Biochemist: Which surface of the target does this nanobody cover?

Structural biologist: A patch of strands and adjoining loops near the N-terminus of a DUF1488 domain-containing protein from Bradyrhizobium. Every structure and binding change we discuss is a computer prediction, not an observation.

Biochemist: The target sequence is MIEFPNHSRSYDQTRRAVRFWGHDSAIEASFFIDEGALKRIQPDARPDESGFLNAFDSNRDAICAAAARIYVRGSRGSYNLVAANF

The starting nanobody is EVQLQASGGGLVQAGGSLRLSCAASRSLSNVFKSGWYRQAPGKQRELVASIFGPGDTYYPDSVKGRFAISRDNAENTVYLQMNSLKPEDTAVYYCNTELPDDRRFWGQGTQVTVSS

This is the structural model for those sequences.
């Protein structure tokens, strides 16, 4: 079962997304949530890096739940969350 | 380009300690995440410790409480302190470093052997 035991995240300017990590025991999975998804979740988020990071932090539980739903053990190294996932 | 040099492996008795070092060829001030991984013969490579830019750490249950990762930005080095070593910790240990734009750099492995 994948878990999200820490609150580390960063804004990836190239992907225009917030990156975070899940852990399935000793397996590490990388996730990105794009700006569209963050605006879907929090429509009043400021459209800059700090605004998207704040939207992520304020909605972390829902975002991690969505990440857990798309996670497939061993199938790929990174996952993308988009507006359709919310 | 960043080159990572892992060192500090060796032979140690069960219950002993080792400190692994992962030295970078240049400054890592923009590092988003560094990690230590291990691979035993016939097994998949597994994470043993991560340290993130803010200083948060993660350890799987198999090593939690026994291993500690740390970072020294002035020395461009990431450490893994391994205490209370067990024979099942025997593996080749690898370090990596990730930048915010998903660039990853890996070091050469260093052998850790824990005898009973």
């Amino acid at each position: 079962m994948i878990e999200f035991p820490n609150h580390s995240r960063s804004y990836d300017q190239t992907r225009r997304a917030v990156r975070f990590w899940g852990h399935d025991s000793a397996i590490e999975a990388s996730f990105f949530i794009d700006e569209g998804a963050l605006k879907r979740i929090q429509p009043d988020a400021r459209p800059d890096e700090s605004g998207f990071l704040n939207a992520f932090d304020s909605n972390r539980d829902a975002i991690c739940a969505a990440a857990a739903r798309i996670y497939v053990r061993g199938s790929r190294g990174s996952y993308n969350l988009v507006a359709a996932n919310f | 380009e960043v080159q990572l040099q892992a060192s500090g492996g060796g032979l140690v008795q069960a219950g002993g300690s080792l400190r692994l070092s992962c030295a970078a060829s240049r400054s890592l001030s923009n590092v988003f995440k560094s990690g230590w991984y291990r691979q035993a013969p016939g097994k998949q490579r597994e994470l043993v410790a991560s340290i993130f830019g803010p200083g948060d750490t993660y350890y799987p249950d198999s090593v939690k409480g026994r291993f500690a990762i740390s970072r020294d930005n002035a020395e461009n080095t990431v450490y893994l302190q391994m205490n209370s070593l067990k024979p099942e910790d025997t593996a080749v240990y690898y370090c990596n470093t990730e930048l915010p734009d998903d660039r990853r750099f890996w070091g050469q492995g260093t052998q850790v052997t824990v005898s009973s």

Numbering runs sequentially along each chain, with no antibody scheme. Each mutant is compared with the baseline, the best design so far. What is the predicted verdict on P100D in CDR3: help, hindrance or neither?

Structural biologist: The starting binder has no reliable placement, so Pro100 has no known partners. The mutation is a predicted hindrance. The mutant cannot be placed either, leaving no contacts to explain why.

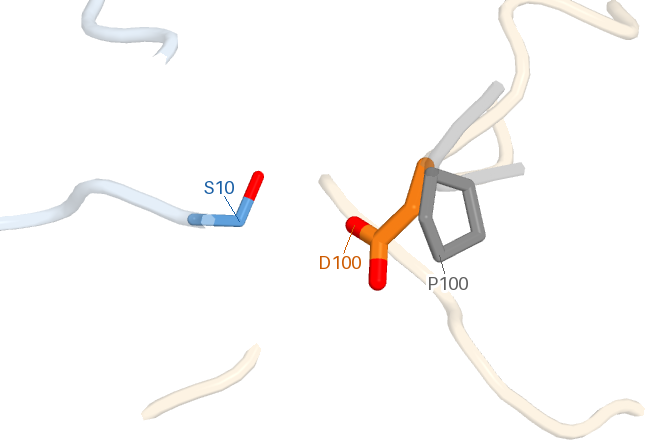
P100D near target Ser10, with the old side chain gray, the new one orange and target residues blue. Each close-up shows one of several predicted models, with close polar atoms joined by dashes; the text follows the consensus of the predictions, so the two can differ.

Biochemist: Is Y58T, in CDR2, expected to make a weaker or stronger partner?

Structural biologist: Tyr58's contacts are equally uncertain. Weaker, it appears. The binding mode remains unresolved, and we keep the starting design.

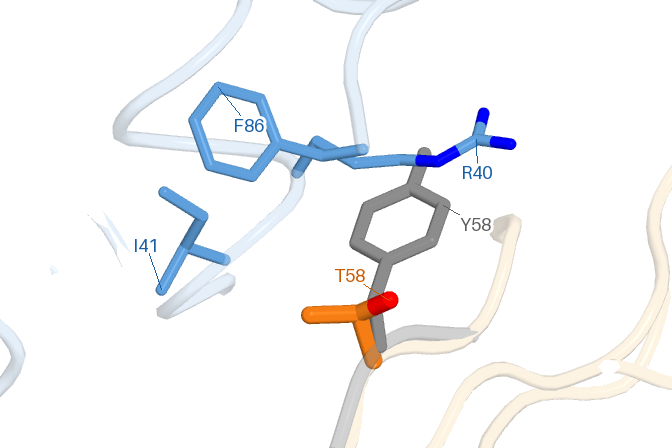
Y58T near target Arg40, Ile41 and Phe86, with the old binder superimposed on the new pose.

Biochemist: Describe the change in predicted affinity from D101Y.

Structural biologist: Asp101, in CDR3, has no dependable contacts to lose. Predicted affinity rises sharply, and this becomes the baseline. The binder now has a defined pose, with Tyr101 lying against target Gln13 and hydrogen bonding to it. A broad ring probably suits that loop better than a carboxylate, which could be repelled by target Asp12.

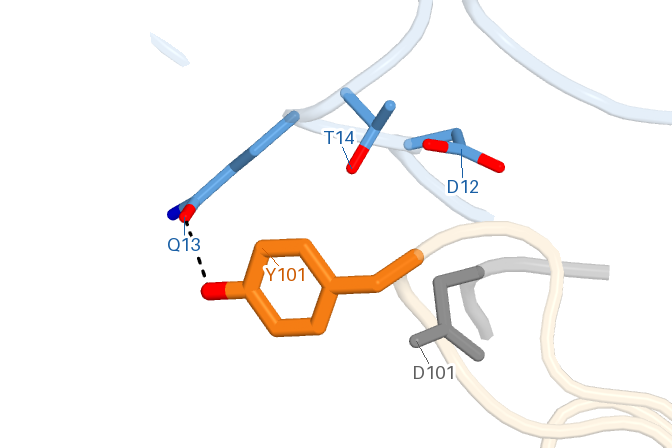
D101Y beside target Asp12, Gln13 and Thr14.

Biochemist: With Y101S, would the modelled binder hold on more firmly?

Structural biologist: That replaces the ring resting on target Gln13. No, much less firmly. Ser101 only grazes target Asp12, and a new salt bridge from binder Asp102 to target Arg19 doesn't compensate. Serine is uncharged too, so tyrosine's advantage seems to involve its size as well as the removal of a charge.

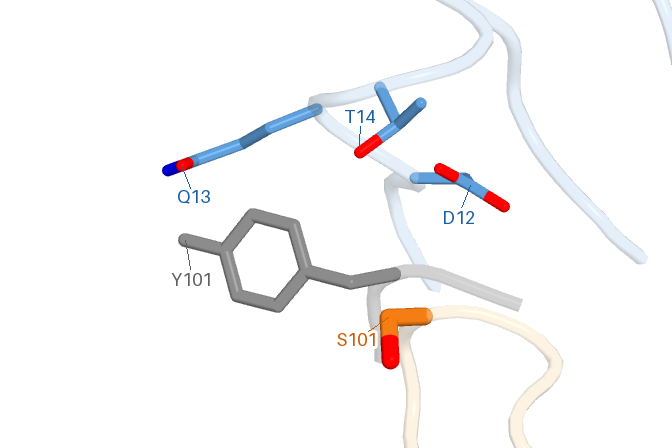
Y101S beside target Asp12, Gln13 and Thr14.

Biochemist: Does Y58H help or hinder in the prediction?

Structural biologist: In this baseline, Tyr58 sits against target Pro5 and His23 and hydrogen bonds to the backbone of target Ser25. The mutation hinders. His58 retains only the His23 contact, presumably because its smaller ring cannot span the site.

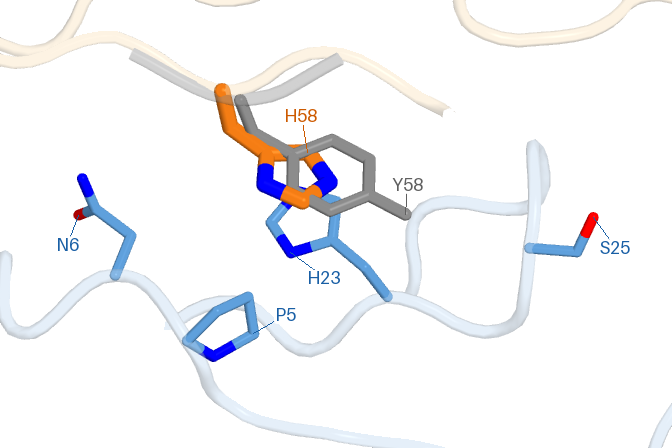
Y58H among target Pro5, Asn6, His23 and Ser25.

Biochemist: Is the D56T mutant computed to bind more weakly or strongly?

Structural biologist: Asp56, in CDR2, nestles against target Asn6 and hydrogen bonds to it and to target Ser8. Far more weakly, and the pose becomes unreliable. Threonine's lone hydroxyl probably cannot replace a carboxylate that accepts hydrogen bonds through both oxygens.

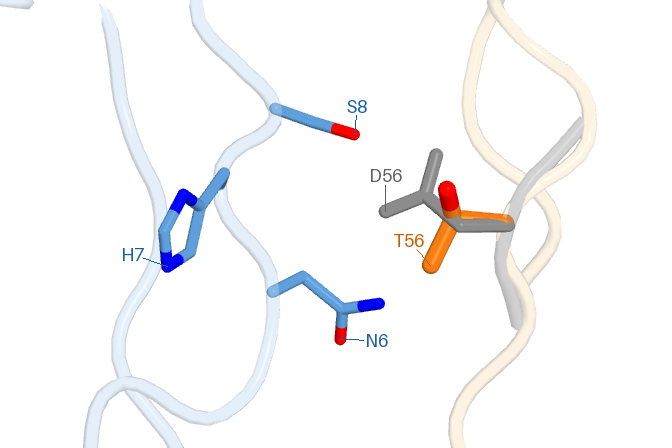
D56T near target Asn6, His7 and Ser8, with the mutant superimposed on the baseline pose.

Biochemist: What happens to predicted affinity with F52Q?

Structural biologist: Phe52, also in CDR2, covers target Asn6, Ser8 and Trp21. Predicted affinity falls steeply, and no trustworthy pose remains. A flexible amide is likely a poor substitute for a flat, hydrophobic ring beside tryptophan.

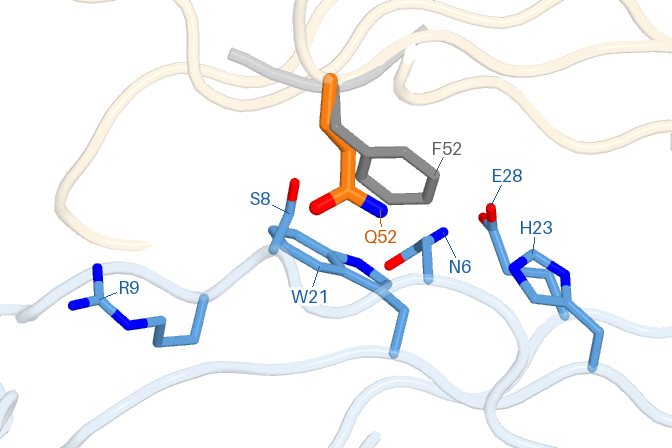
F52Q among target Asn6, Ser8, Trp21 and His23.

Biochemist: Would P100F give a firmer modelled grip?

Structural biologist: Pro100 makes no persistent contact with the target. No, a much looser one. Phe100 does reach target Ser10, so the contacts don't explain the loss. Since aspartate also did worse here, proline may be helping to shape CDR3.

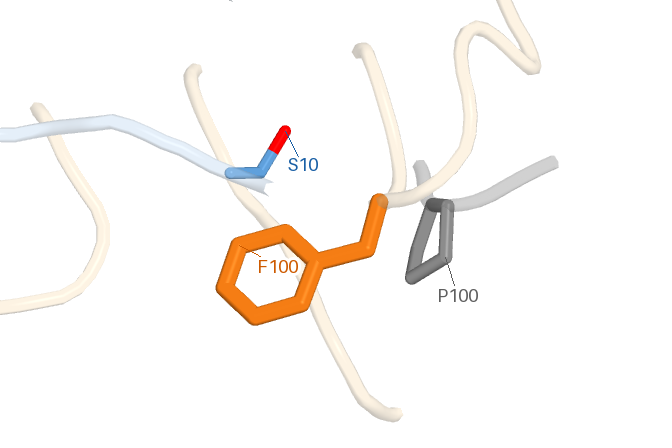
P100F near target Ser10, with the old binder superimposed on the new pose.

Biochemist: What is the computed verdict on Y58K?

Structural biologist: It replaces the tyrosine spanning target Pro5, His23 and Ser25. A major hindrance, leaving the binder's position uncertain. Lysine has length, but lacks the flat face that this site seems to favor.

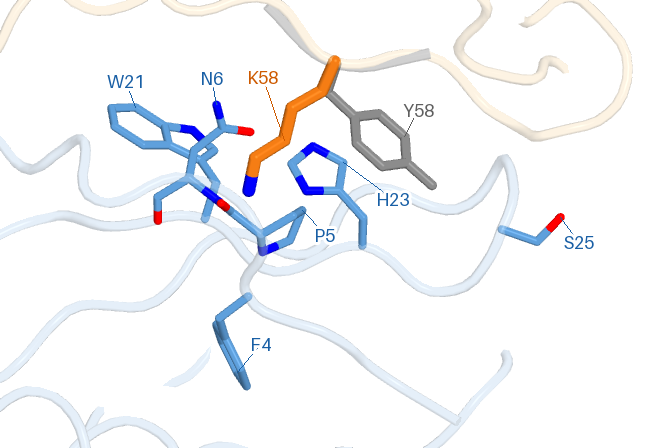
Y58K near target Pro5, His23 and Ser25, with the mutant superimposed on the baseline pose.

Biochemist: And is Y58Q a weaker or stronger partner in the model?

Structural biologist: The same tyrosine contacts are at stake. Much weaker, again without a credible pose. Glutamine is neutral and can hydrogen bond, which suggests that the missing ring matters more than lysine's charge did.

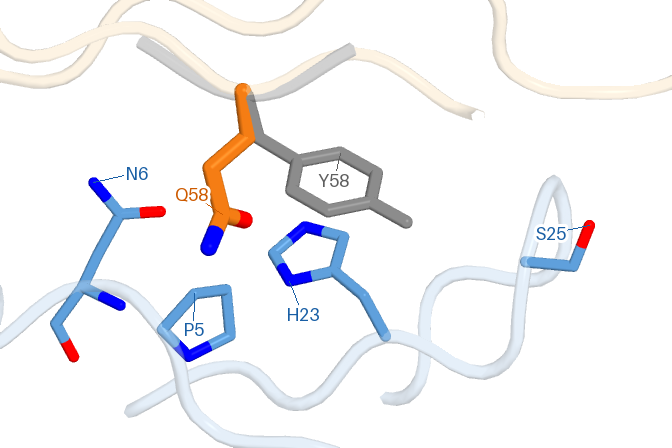
Y58Q near target Pro5, His23 and Ser25, with the mutant superimposed on the baseline pose.

Biochemist: How does predicted affinity respond to K33T?

Structural biologist: Lys33, in CDR1, lies along target Trp21 and Glu28 and forms a salt bridge with that glutamate. Predicted affinity falls. Thr33 hardly reaches either, and the hydrogen bonds from binder Tyr37 to target Glu28 and binder Asp56 to target Asn6 disappear. Both lysine's reach and its charge probably count.

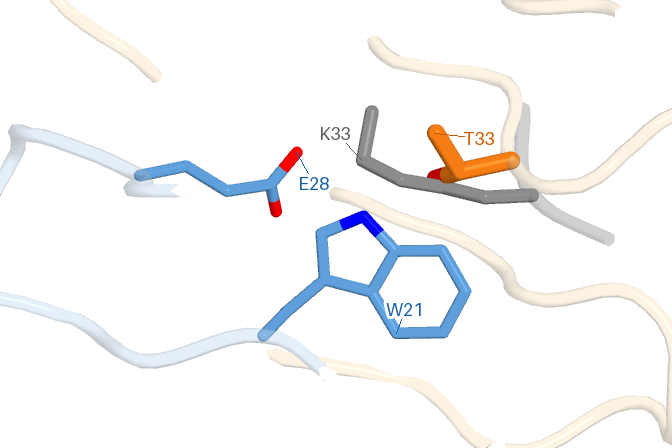
K33T beside target Trp21 and Glu28.

Biochemist: Would Y58T be expected to hold more firmly now that the baseline carries Tyr101?

Structural biologist: This time we know it removes the contacts with target Pro5, His23 and Ser25. No, far less firmly, and the pose is no longer dependable. Among the replacements, only histidine preserves a defined pose, consistent with a preference for an aromatic ring.

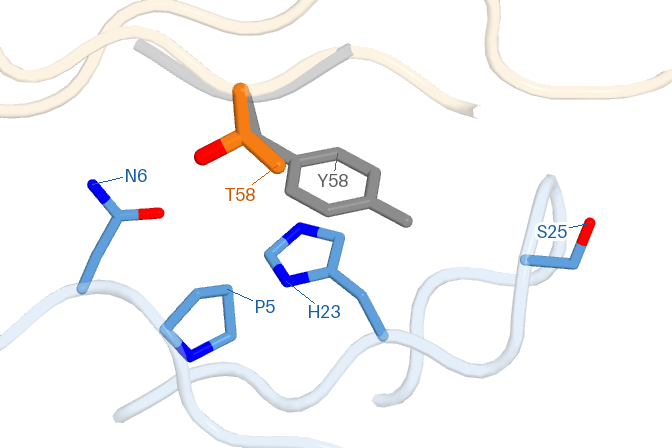
Y58T near target Pro5, His23 and Ser25, with the mutant superimposed on the baseline pose.

Biochemist: Is F52K a predicted help, a hindrance or neither?

Structural biologist: It swaps out the ring over target Asn6, Ser8 and Trp21. A severe hindrance, with no convincing placement. Lysine likely packs poorly there, and its charge would be costly to bury.

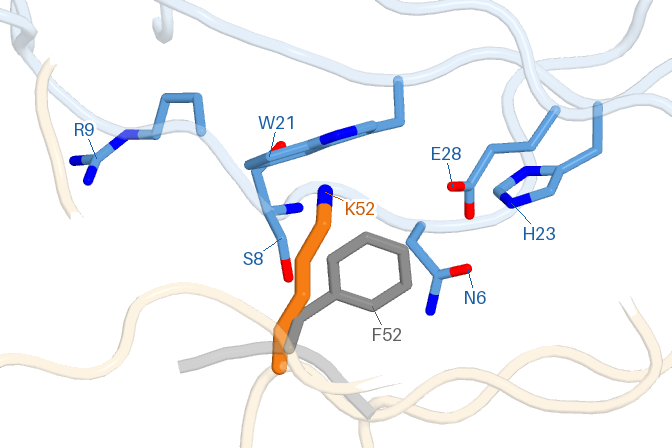
F52K among target Asn6, Ser8, Trp21 and His23.

Biochemist: Does F32E make a weaker or stronger modelled partner?

Structural biologist: The binder's Phe32, in CDR1, rests on target Ser10 and Trp21. Stronger, it appears, so we carry it forward. Glu32 keeps that packing while adding a hydrogen bond to Ser10 and a salt bridge to target Arg19, the likely sources of the gain. Binder Glu98 also no longer crowds the like-charged target Glu28. The hydrogen bonds from binder Tyr37 to Glu28 and binder Tyr101 to target Gln13 are lost, so neither seems essential.

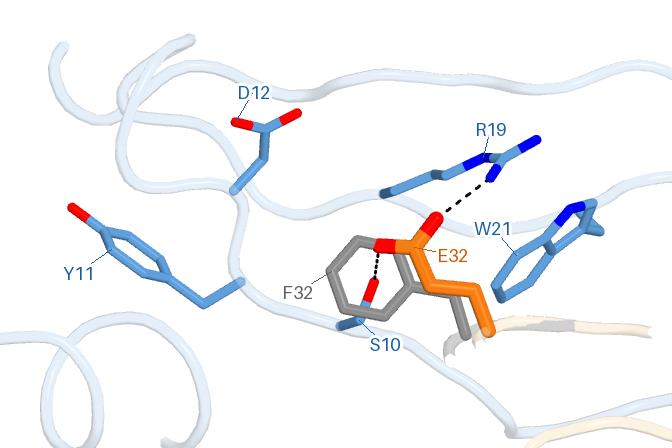
F32E beside target Ser10, Arg19 and Trp21.

Biochemist: Describe what T57H does to predicted affinity.

Structural biologist: Thr57, in CDR2, only brushes target Asn6. Predicted affinity rises, and His57 joins the baseline. Its backbone hydrogen bonds to Asn6, while binder Asp56 gains a bond to the backbone of target Ser8. Since the new bond at position 57 doesn't use the side chain, histidine may act by adjusting how the loop sits.

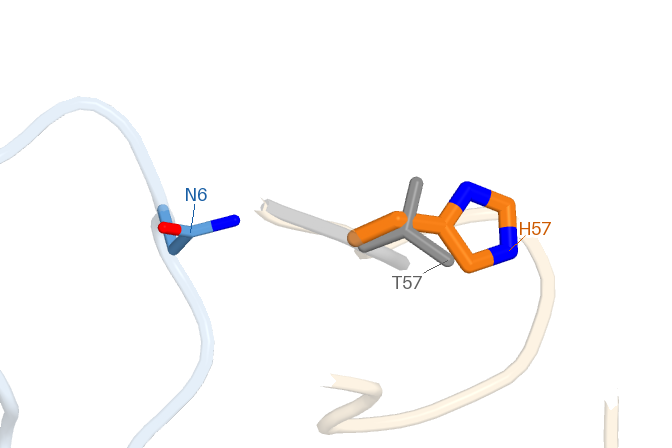
T57H beside target Asn6.

Biochemist: With F52G, is the binder expected to hold on more firmly?

Structural biologist: Phe52 now touches target His23 as well as Asn6, Ser8 and Trp21. No, far less firmly. Gly52 scarcely meets Asn6 and Ser8. Binder Glu32 and Gly53 gain backbone hydrogen bonds to Ser8, but bonds from binder Ser50 and Asp56 are lost. Glycine adds no polar group, so the absent ring is probably the problem common to all the replacements here.

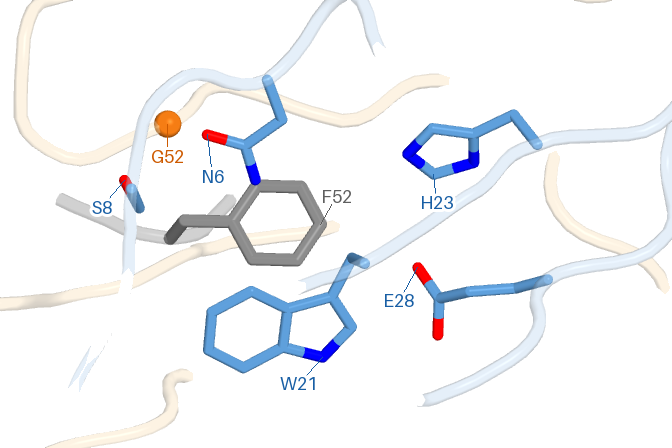
F52G among target Asn6, Ser8, Trp21 and His23.

Biochemist: What is the model's verdict on E32K?

Structural biologist: Glu32 bonds to target Ser10, leans on Trp21 and pairs with Arg19. Reversing its charge is a large hindrance. Lys32 keeps only the packing against Ser10, and binder Glu98 again approaches target Glu28. With glutamate ahead of both phenylalanine and lysine, the position seems to reward a charge complementary to Arg19.

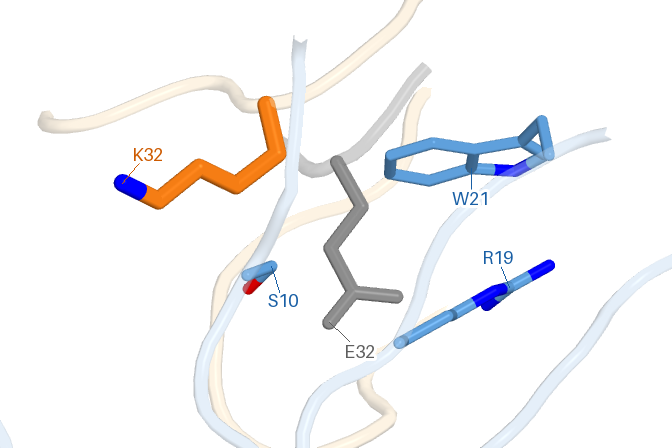
E32K beside target Ser10, Arg19 and Trp21.

Biochemist: Is S50T predicted to give a weaker or stronger partner?

Structural biologist: Ser50, in CDR2, hydrogen bonds to target Glu28. Weaker, it appears. Thr50 keeps that bond, and binder Tyr37 and Tyr101 regain theirs. However, binder Asp56 loses its bond to the backbone of target Ser8, and binder Glu98 moves close to Glu28. The extra methyl group may shift the fit, though these mixed changes don't settle the cause.

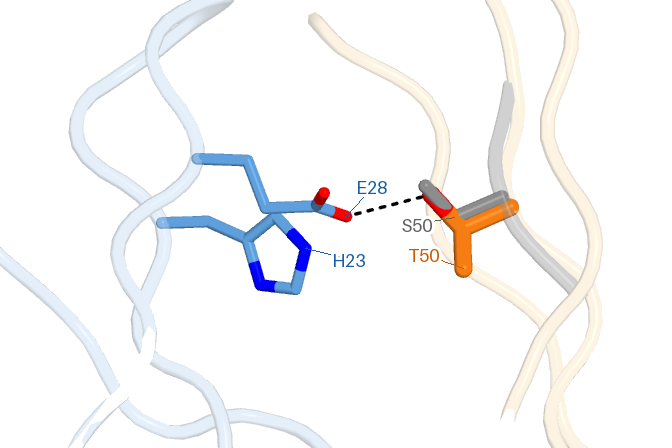
S50T beside target His23 and Glu28.

Biochemist: Which design comes out best overall?

Structural biologist: The one carrying D101Y, F32E and T57H. It has a confidently modelled interface and is predicted to bind far better than the start.

Its sequence is EVQLQASGGGLVQAGGSLRLSCAASRSLSNVEKSGWYRQAPGKQRELVASIFGPGDHYYPDSVKGRFAISRDNAENTVYLQMNSLKPEDTAVYYCNTELPYDRRFWGQGTQVTVSS

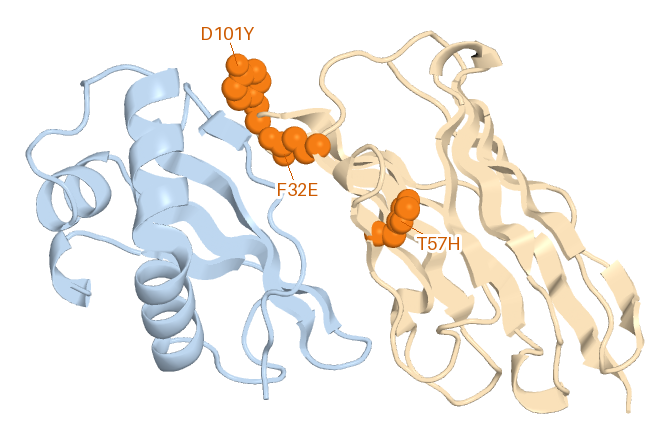
The final complex, with the target pale blue, the binder pale orange and the side chains changed by F32E, T57H and D101Y as orange spheres.

Biochemist: So what does this target want from a binder?

Structural biologist: The predictions favor aromatic rings at binder positions 52, 58 and 101. Phe52 covers target Asn6, Ser8, Trp21 and His23. Tyr58 spans target Pro5, His23 and Ser25, and Tyr101 lies on the target loop from Asp12 to Thr14.

They also favor matched charges, with binder Glu32 facing target Arg19 and binder Lys33 facing target Glu28. In CDR2, a small Ser50 bonds to Glu28, while Asp56 and the backbone of His57 engage the target's Asn6 to Ser8 loop.

Other contacts are untested by mutation. Binder Glu98 and Asp102 pair with target Arg19 and Arg15, respectively, and framework Leu47 and Pro60 rest on target Ala26. Binder Arg104 remains near the like-charged Arg19.

The predictions argue against trading those rings for smaller or flexible side chains, putting a positive charge at position 32, or substituting threonine at 33, 50 or 56. They also favor keeping Pro100, even though it makes no lasting contact with the target.